# Changing a minibinder against an ImmA/IrrE family metallo-endopeptidase

The target is an ImmA/IrrE family metallo-endopeptidase from Gammaproteobacteria, possibly a single domain of it.

Target sequence: MYKRKLGHKVTPLKTIDIHTKAHKVREVLMVLIEGLNIKKHKLPIIDVYDHLMDNGLMTYEVVEDNILGERLAETFPDKEHIRIQQTVFDGACDGVPFHRFTLAHELGHLFLHKNQAPKSYARGEVKNHQVYEDSEWQADEFASELLIDSRDLTGYETAVDLTAKYGISIRAAETKLRKLKKIRN

Starting binder: MKRRFRDSFLRFLMNNGGKNVDLELFEKMIEEKIERLKKGDPNDYLIRFLIKFLENVLELVREVMEEMKQ

Predicted starting complex, target first:
């Protein structure tokens, strides 16, 4: 079970700001599919990781699960480096939705959280920062929109449709559909 | 272009599309995406990152196209 802890305080981003960035990234990364004249919607997250590393734009390493403790992966945005548990990497290679989401989440850290650490822990630091300032919430919101561009949804899809089409978990699909109905109210 | 990147790109093509890739159309599509990104803030880290990615892909595509003329 993936379980989110409160993340680091970072520069605040609203949902629309995160989604705008995710849309730009998705459009570019899906070029690997579009040039093949394949009408797929599922982001090929492992191929994306491999191409980013081969291009020298980031590095990643797969480590034994026990090395990261309870963390499934860890991103160092200012080093452009990502460490990934063996179980997570293998699962993403096999198309396991939860692990594919984990890899998309780490791209959120890569793109959104540069120059944040070691941000000042100066006097008066807020211990219970707001959602829009939370690194883990921001990375989750980025990953969700990277894997499914909500602008492509009609609102009549079922969660099963989204799971099959985008390679996300049924729970993530239900959350996406619920959020979509709220936004379109 | 690095040989490792070329091999990774070719493996991706074989896994996702085979030999039916229209490289001239692909080249044009990449060029158009780069042009759109260049209209953005040149100091934006994300924009620079995405342009660099696309430029590397474009270079590979052009190398493959040149080799196929032989």
């Amino acid at each position: 079970m993936y379980k989110r802890k409160l993340g680091h305080k970072v520069t605040p981003l609203k949902t629309i700001d995160i989604h705008t960035k995710a849309h730009k990234v998705r459009e570019v990364l899906m070029v690997l599919i579009e040039g093949l004249n394949i009408k797929k919607h599922k982001l090929p997250i492992i191929d994306v990781y491999d191409h980013l590393m081969d291009n020298g734009l980031m590095t990643y390493e797969v480590v034994e699960d026990n090395i990261l403790g309870e963390r499934l992966a860890e991103t160092f945005p200012d080093k452009e480096h990502i460490r990934i548990q063996q179980t997570v990497f293998d699962g993403a290679c096999d198309g396991v939705p939860f692990h594919r989401f984990t890899l998309a989440h780490e791209l959120g850290h890569l793109f959104l959280h540069k120059n944040q650490a070691p941000k000042s822990y100066a006097r008066g630091e807020v211990k219970n920062h707001q959602v829009y300032e939370d690194s883990e919430w921001q990375a989750d919101e980025f990953a969700s929109e990277l894997l499914i561009d909500s602008r492509d949804l009609t609102g009549y899809e079922t969660a099963v449709d989204l799971t099959a089409k985008y390679g996300i978990s049924i729970r993530a699909a239900e959350t996406k559909l619920r959020k979509l109905k709220k936004i379109r109210n | 272009m690095k040989r490792r990147f070329r091999d990774s790109f070719l493996r991706f093509l074989m896994n996702n599309g085979g030999k039916n890739v229209d490289l001239e159309l692909f080249e044009k599509m990449i060029e158009e995406k780069i042009e759109r990104l260049k209209k953005g803030d040149p100091n934006d880290y994300l924009i620079r990152f995405l342009i660099k990615f696309l430029e590397n892909v474009l270079e590979l595509v052009r190398e493959v196209m040149e080799e196929m003329k032989q």

Every structure and every effect on binding described here is a computed prediction, not a measurement.

1. In the starting binder, F9 in helix 1 rests on target H51. In helix 3, F49 nestles among target L52, L57, L110 and F111, and L50 covers target K24, V25 and V28. Are F9L, F49A and L50V tolerated without loss of predicted affinity? No, the loss is large, and the starting binder remains the parent. L9 loses its contact, A49 only grazes target L57, V50 only grazes target V28, and the binder shifts. The smaller side chains probably leave hydrophobic surface uncovered, though their separate costs are unknown.

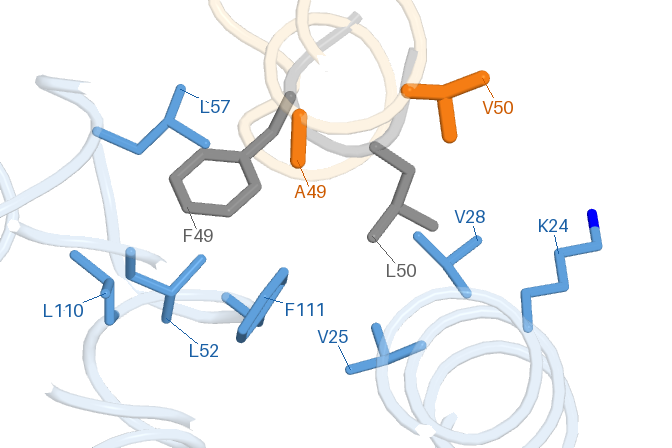
F49A and L50V near target V28, L57 and F111, with old side chains gray, new ones orange and target residues blue. These views use one predicted model apiece and draw its polar contacts as dashes; the text goes by what most predictions agree on, which may be fewer bonds.

2. Binder N16, in helix 1, lies against target L36. Is it true that N16K would impair predicted recognition? No, recognition stays about steady, and the parent is kept. K16 has no lasting contact, and binder L13 and V21 also leave target L36, while binder D44 gains a salt bridge to target K21. These differences may offset one another.

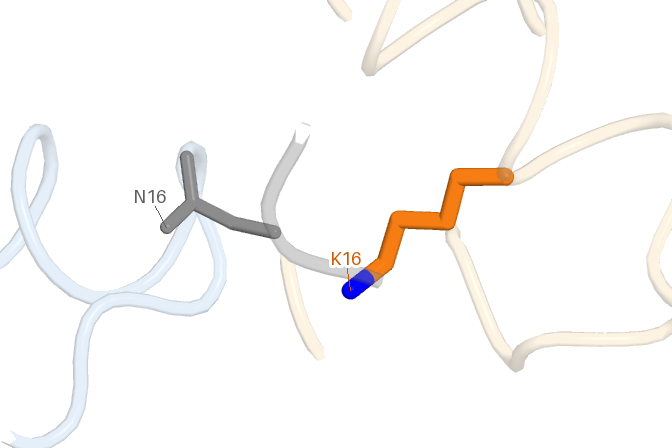
N16K, with the old binder laid onto the new pose and no target residue close enough to draw.

3. Binder K2, in the opening loop, has no stable contact, while F49 and L50 cover the hydrophobic patches around target L57 and V28. Are K2L, F49Y and L50K a gain, a loss or a wash? A large predicted loss, so the parent stays. The binder cannot be placed reliably, leaving the new contacts unknown. Burying a hydroxyl and a charge against nonpolar surface is a plausible cause.

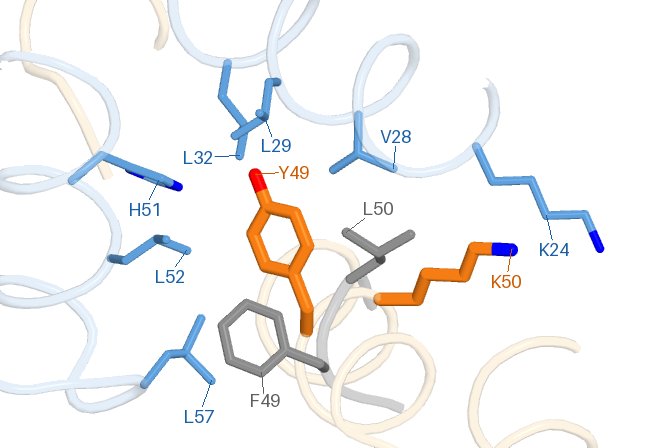
F49Y and L50K near target K24, V28, L52 and L57.

4. Binder S8, in the opening loop, brushes target H51 and D54, M29 in helix 2 leans on target E34, and L50 spans target K24, V25 and V28. What is the likely effect of S8G, M29L and L50E? A predicted loss in binding, and the changes are dropped. The binder docks differently, G8 and L29 hold no contact, and E50 only skims target K24. Although that lysine offers an opposite charge, the neighbouring valines probably suit leucine better.

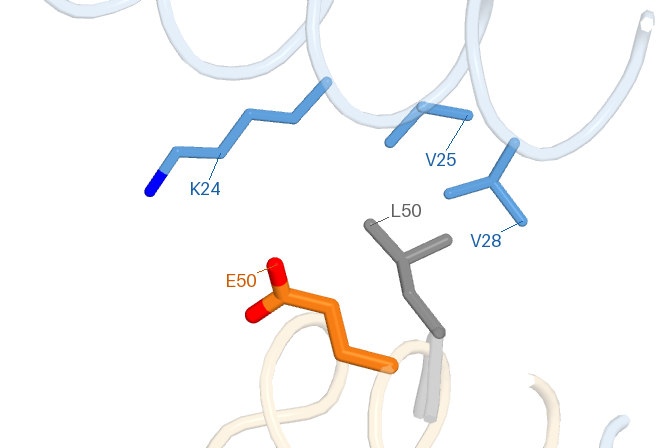
L50E beside target K24, V25 and V28.

5. Binder F5, in the opening loop, lies across target H51, D54 and N55, while F9 meets target H51 and M29 meets target E34. Does predicted affinity survive F5Q, F9I and M29R? Yes, it even improves, and this design becomes the parent. I9 keeps the contact with target H51, but Q5 and R29 only graze target D54 and E34, respectively. Binder V21 gains target G35. Neither ring seems essential, but the contacts do not clearly explain the gain.

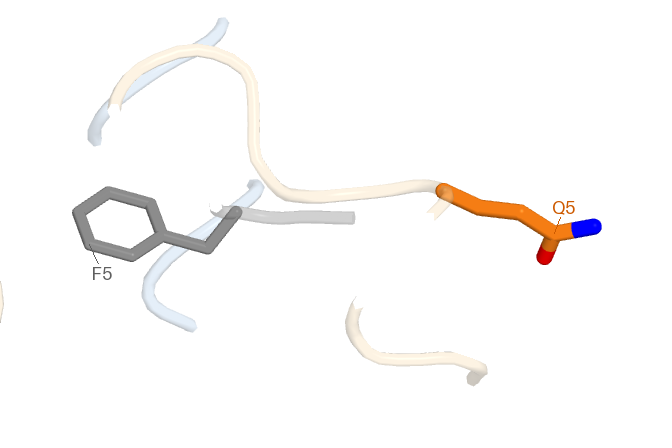
F5Q, with the old binder laid onto the new pose and no target residue within drawing range.

6. Binder S8 now hydrogen-bonds to target D54, N16 touches target L36, and L37 in helix 2 brushes target V28. True or false: S8N, N16T and L37I would impair modelled recognition? True, so the parent is kept. I37 sits more firmly on target V28, but N8 loses the hydrogen bond and T16 only skims target I33 and L36. The salt bridge from binder K33 to target E34 also goes. The lost polar contacts may outweigh the added packing.

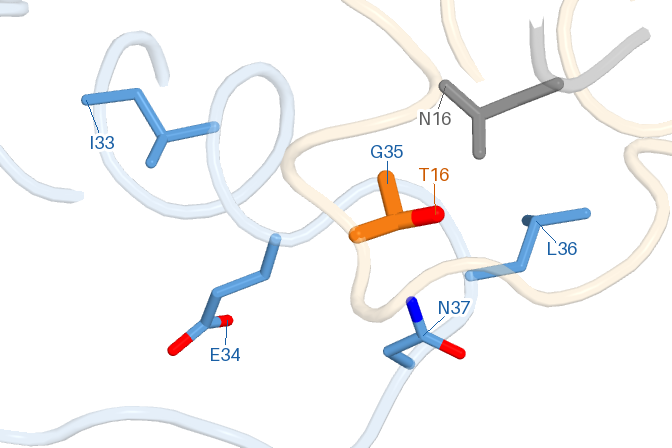
N16T near target I33 and L36, with the old binder laid onto the new pose.

7. Binder S8 and N16 again start on target D54 and L36, and I30 in helix 2 lightly touches target V31. Do S8K, N16L and I30V add up to a gain, a loss or a wash? A predicted loss, and none is carried forward. K8 forms a salt bridge with target D54 and L16 stays on target L36, but V30 has no steady partner, and binder V21 and F26 leave target G35. An exposed salt bridge may be too little to repay looser packing.

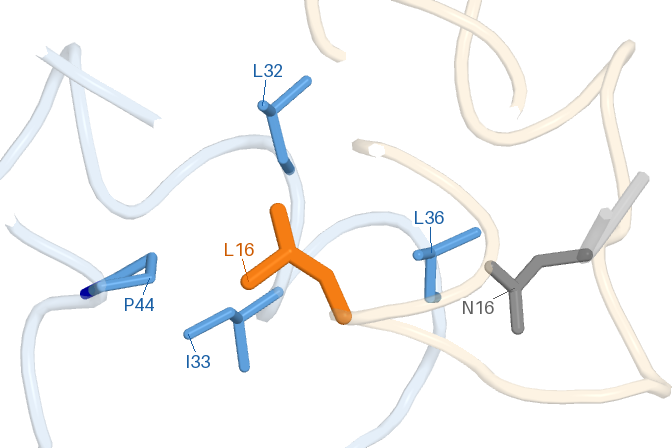
N16L near target L32, L36 and P44, with the old binder laid onto the new pose.

8. Binder N15, in helix 1, has no lasting contact with the target. What is N15R likely to do? It brings a predicted gain and gives the new parent. R15 has no lasting contact either. Elsewhere, binder L10 gains target L32, F26 gains target L36, and the N20 backbone hydrogen-bonds to target N37. The effect appears indirect, perhaps because arginine favors a helix more than asparagine does.

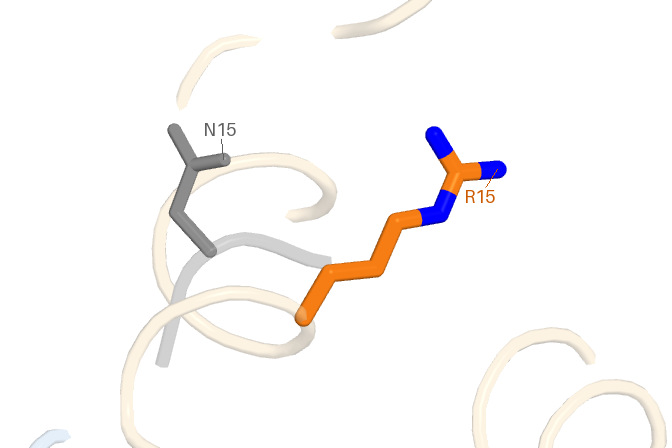
N15R, with the old binder laid onto the new pose and no target residue near enough to show.

9. Binder I9 rests on target H51, F26 in helix 2 covers target V31, L32, G35 and L36, and L60 in helix 3 grazes target N55. Are I9E, F26T and L60F tolerated without loss of modelled affinity? No, affinity falls, and the parent stays. The binder shifts, T26 and F60 hold no contact, and E9 only brushes target D47 and H51. Threonine is probably too small to replace the ring, and glutamate may be repelled by the nearby aspartate.

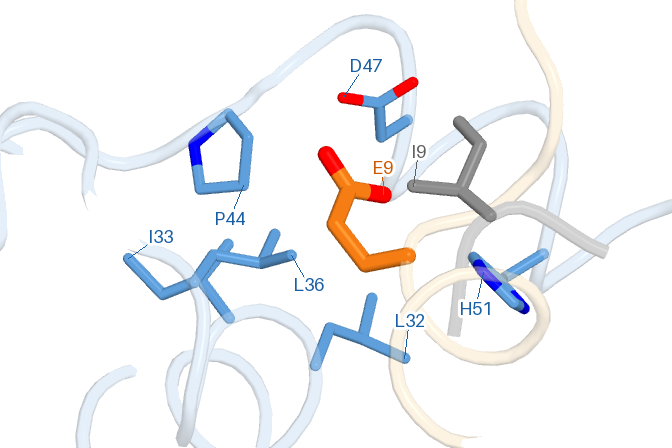
I9E near target D47 and H51, with the old binder laid onto the new pose.

10. Binder L10, in helix 1, touches target L32 and H51, and the loop residue N20 bonds through its backbone to target N37. F53, in helix 3, sits among target V28, L32, H51, L52, N55 and L57. Would L10M, N20M and F53M impair predicted recognition? Yes, severely, and they are discarded. The binder moves, and M10 and M20 lose their contacts. M53 stays in the pocket and reaches target L29, but gives up target V28 and N55. Flexible methionines may fix the binder's position less well, though none is tested alone.

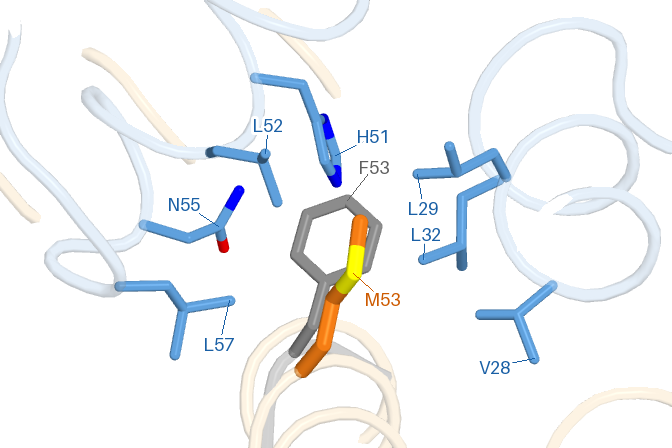
F53M among target V28, L29, L32, H51 and L57.

11. Binder I9 meets target H51, L10 meets target L32 and H51, and F26 covers the stretch from target V31 to L36. Gain, loss or wash for I9T, L10F and F26Y? A predicted loss, leaving the parent in place. T9 hydrogen-bonds to target H51 and N55, but F10 has no stable contact and Y26 loses target L36. The new hydrogen bonds apparently cannot make up for the lost hydrophobic contacts.

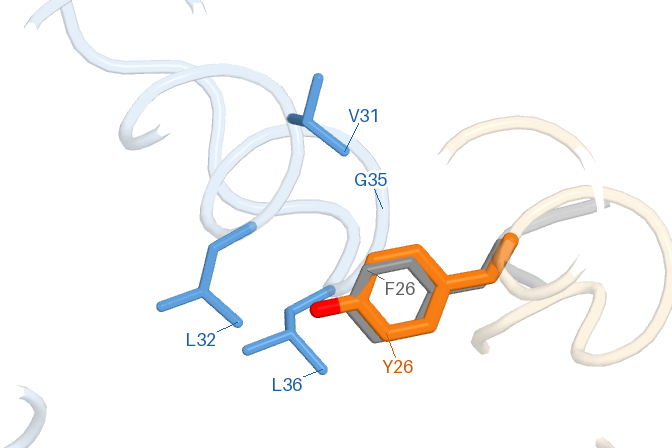
F26Y beside target V31, L32, G35 and L36.

12. Binder F53 fills the pocket lined by target V28, L32, H51, L52, N55 and L57. What is the likely effect of F53H alone? A loss in predicted binding, so the parent stands. H53 keeps part of the pocket but loses target L32 and N55, and the binder shifts. A smaller, more polar ring probably matches this largely hydrophobic site less well.

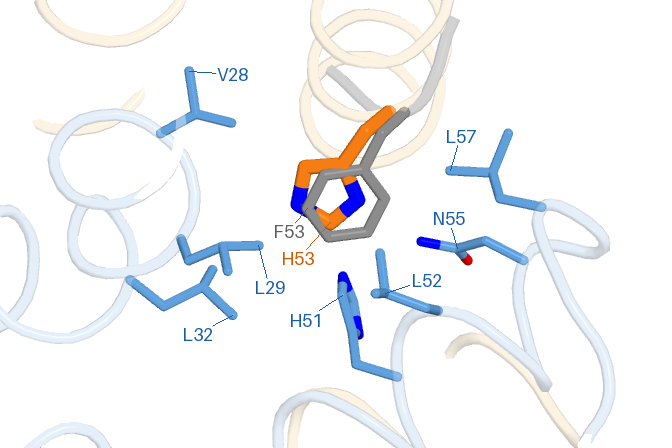
F53H among target V28, L32, H51, L52 and L57.

13. Binder L10 bridges target L32 and H51. Is L10I tolerated with its computed affinity intact? No, affinity drops, and leucine is retained. I10 makes no steady contact, the binder shifts, and binder I9 leaves target H51. Methionine and phenylalanine also lost contact here, which suggests that the site depends on leucine's shape as well as its hydrophobicity.

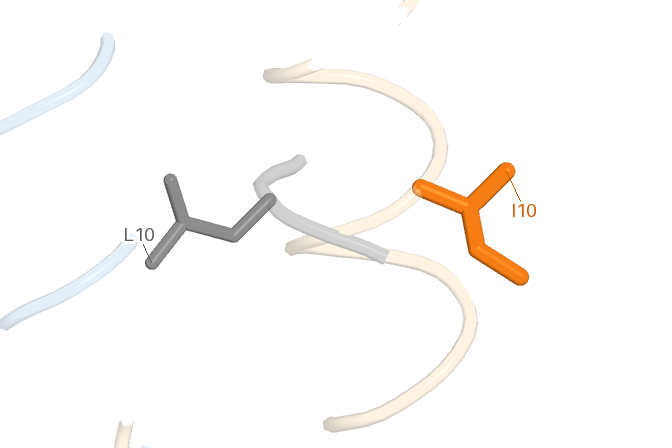
L10I, with the old binder laid onto the new pose and no target residue close enough to appear.

14. Binder L46, near the start of helix 3, touches target K21, V25 and F111. Is it true that L46F would impair predicted recognition? Yes, by a large margin, and the parent is kept. F46 keeps those partners and adds target K24, but the binder shifts, and its L10 and L13 lose their hold on the target. The ring may be too bulky, displacing helix 1 even as it adds contact locally.

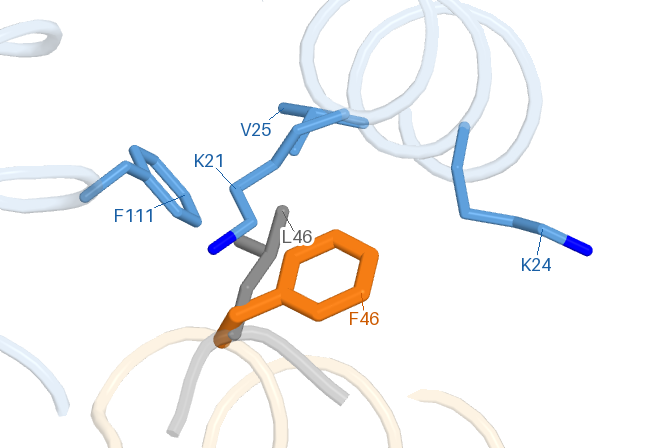
L46F against target K21, K24, V25 and F111.

15. Binder F12, in helix 1, has no steady contact in the parent. L46 touches target K21, V25 and F111, and its neighbour I47 lies against target K24. Are F12V, L46V and I47T a gain, a loss or a wash? A predicted gain, and this design becomes the parent. V12 remains out of contact, V46 keeps target K21 and F111, and T47 hydrogen-bonds to target K24. That lysine also gains a salt bridge from binder D44 and contact with binder L37. Less bulk and a polar partner for the lysine plausibly help, but no change can be credited alone.

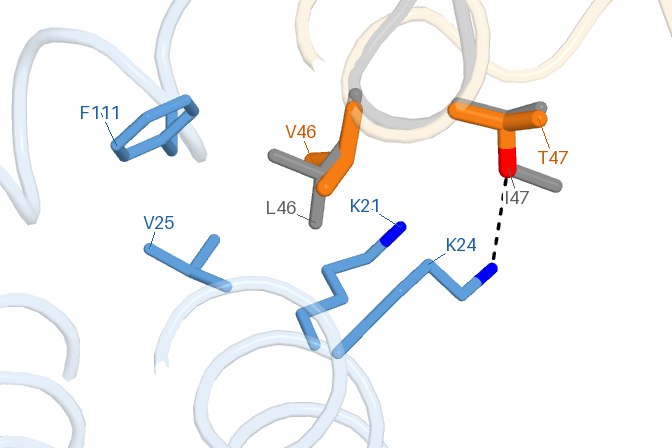
L46V and I47T near target K21, K24, V25 and F111.

16. In binder helix 3, K52 lies along target L57, F53 fills its pocket, and L54 rests on target V28. What would K52S, F53H and L54A probably do? They lower predicted binding, so the parent stays. H53 hydrogen-bonds to target H51 but loses target V28 and L52, S52 loses contact, and A54 only skims target V28 and L32. The binder shifts, and its I9 comes away. As in step 12, giving up hydrophobic bulk here seems costly.

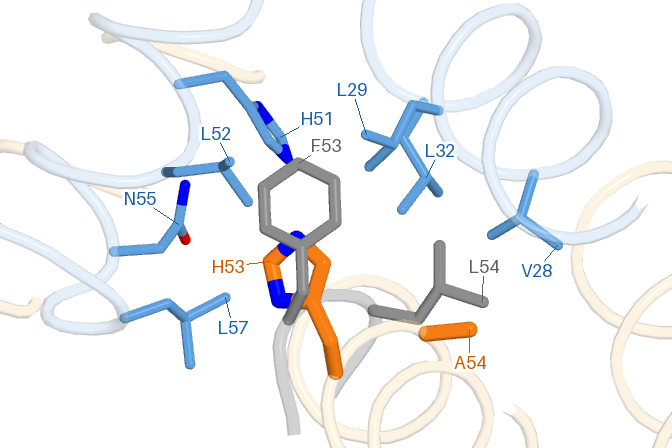
F53H and L54A near target V28, L32, H51 and L57.

The best design comes from step 15 and carries F5Q, F9I, F12V, N15R, M29R, L46V and I47T. It is predicted to bind far better than the starting binder, with a confidently modelled interface.

Final binder: MKRRQRDSILRVLMRNGGKNVDLELFEKRIEEKIERLKKGDPNDYVTRFLIKFLENVLELVREVMEEMKQ

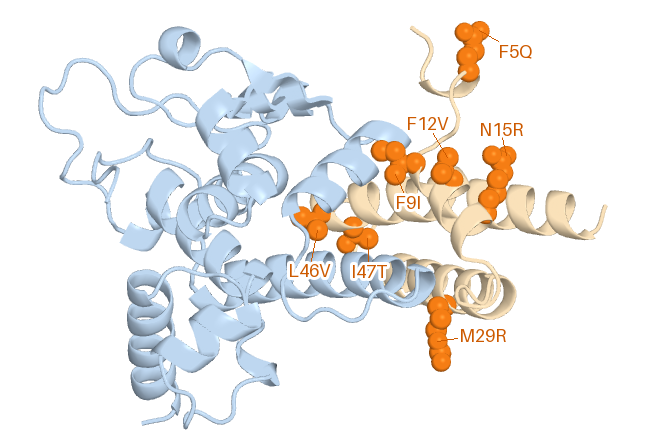
The final complex, with the target pale blue, the binder pale orange and side chains that differ from the start as orange spheres.

Against this target, the predictions favor a hydrophobic core on binder helix 3: F49 against target L52, L57, L110 and F111, L50 over target V25 and V28, and F53 between target V28, L32, H51 and L57. Binder I9, L10 and F26 extend this surface across target H51, L32 and L36. Single changes directly support phenylalanine at 53, leucine at 10 and an aliphatic side chain at 46, along with arginine at the noncontacting position 15. The other preferences rest on combined changes and modelled contacts.

At the rim, the predictions favor polar partners: binder D44 for target K21 and K24, T47 for target K24, K33 for target E27, Y45 for target E80, and S8 for target D54. They disfavor a phenylalanine at binder position 46, smaller or more polar side chains in the core, and new hydrogen bonds or salt bridges that come at the expense of hydrophobic packing.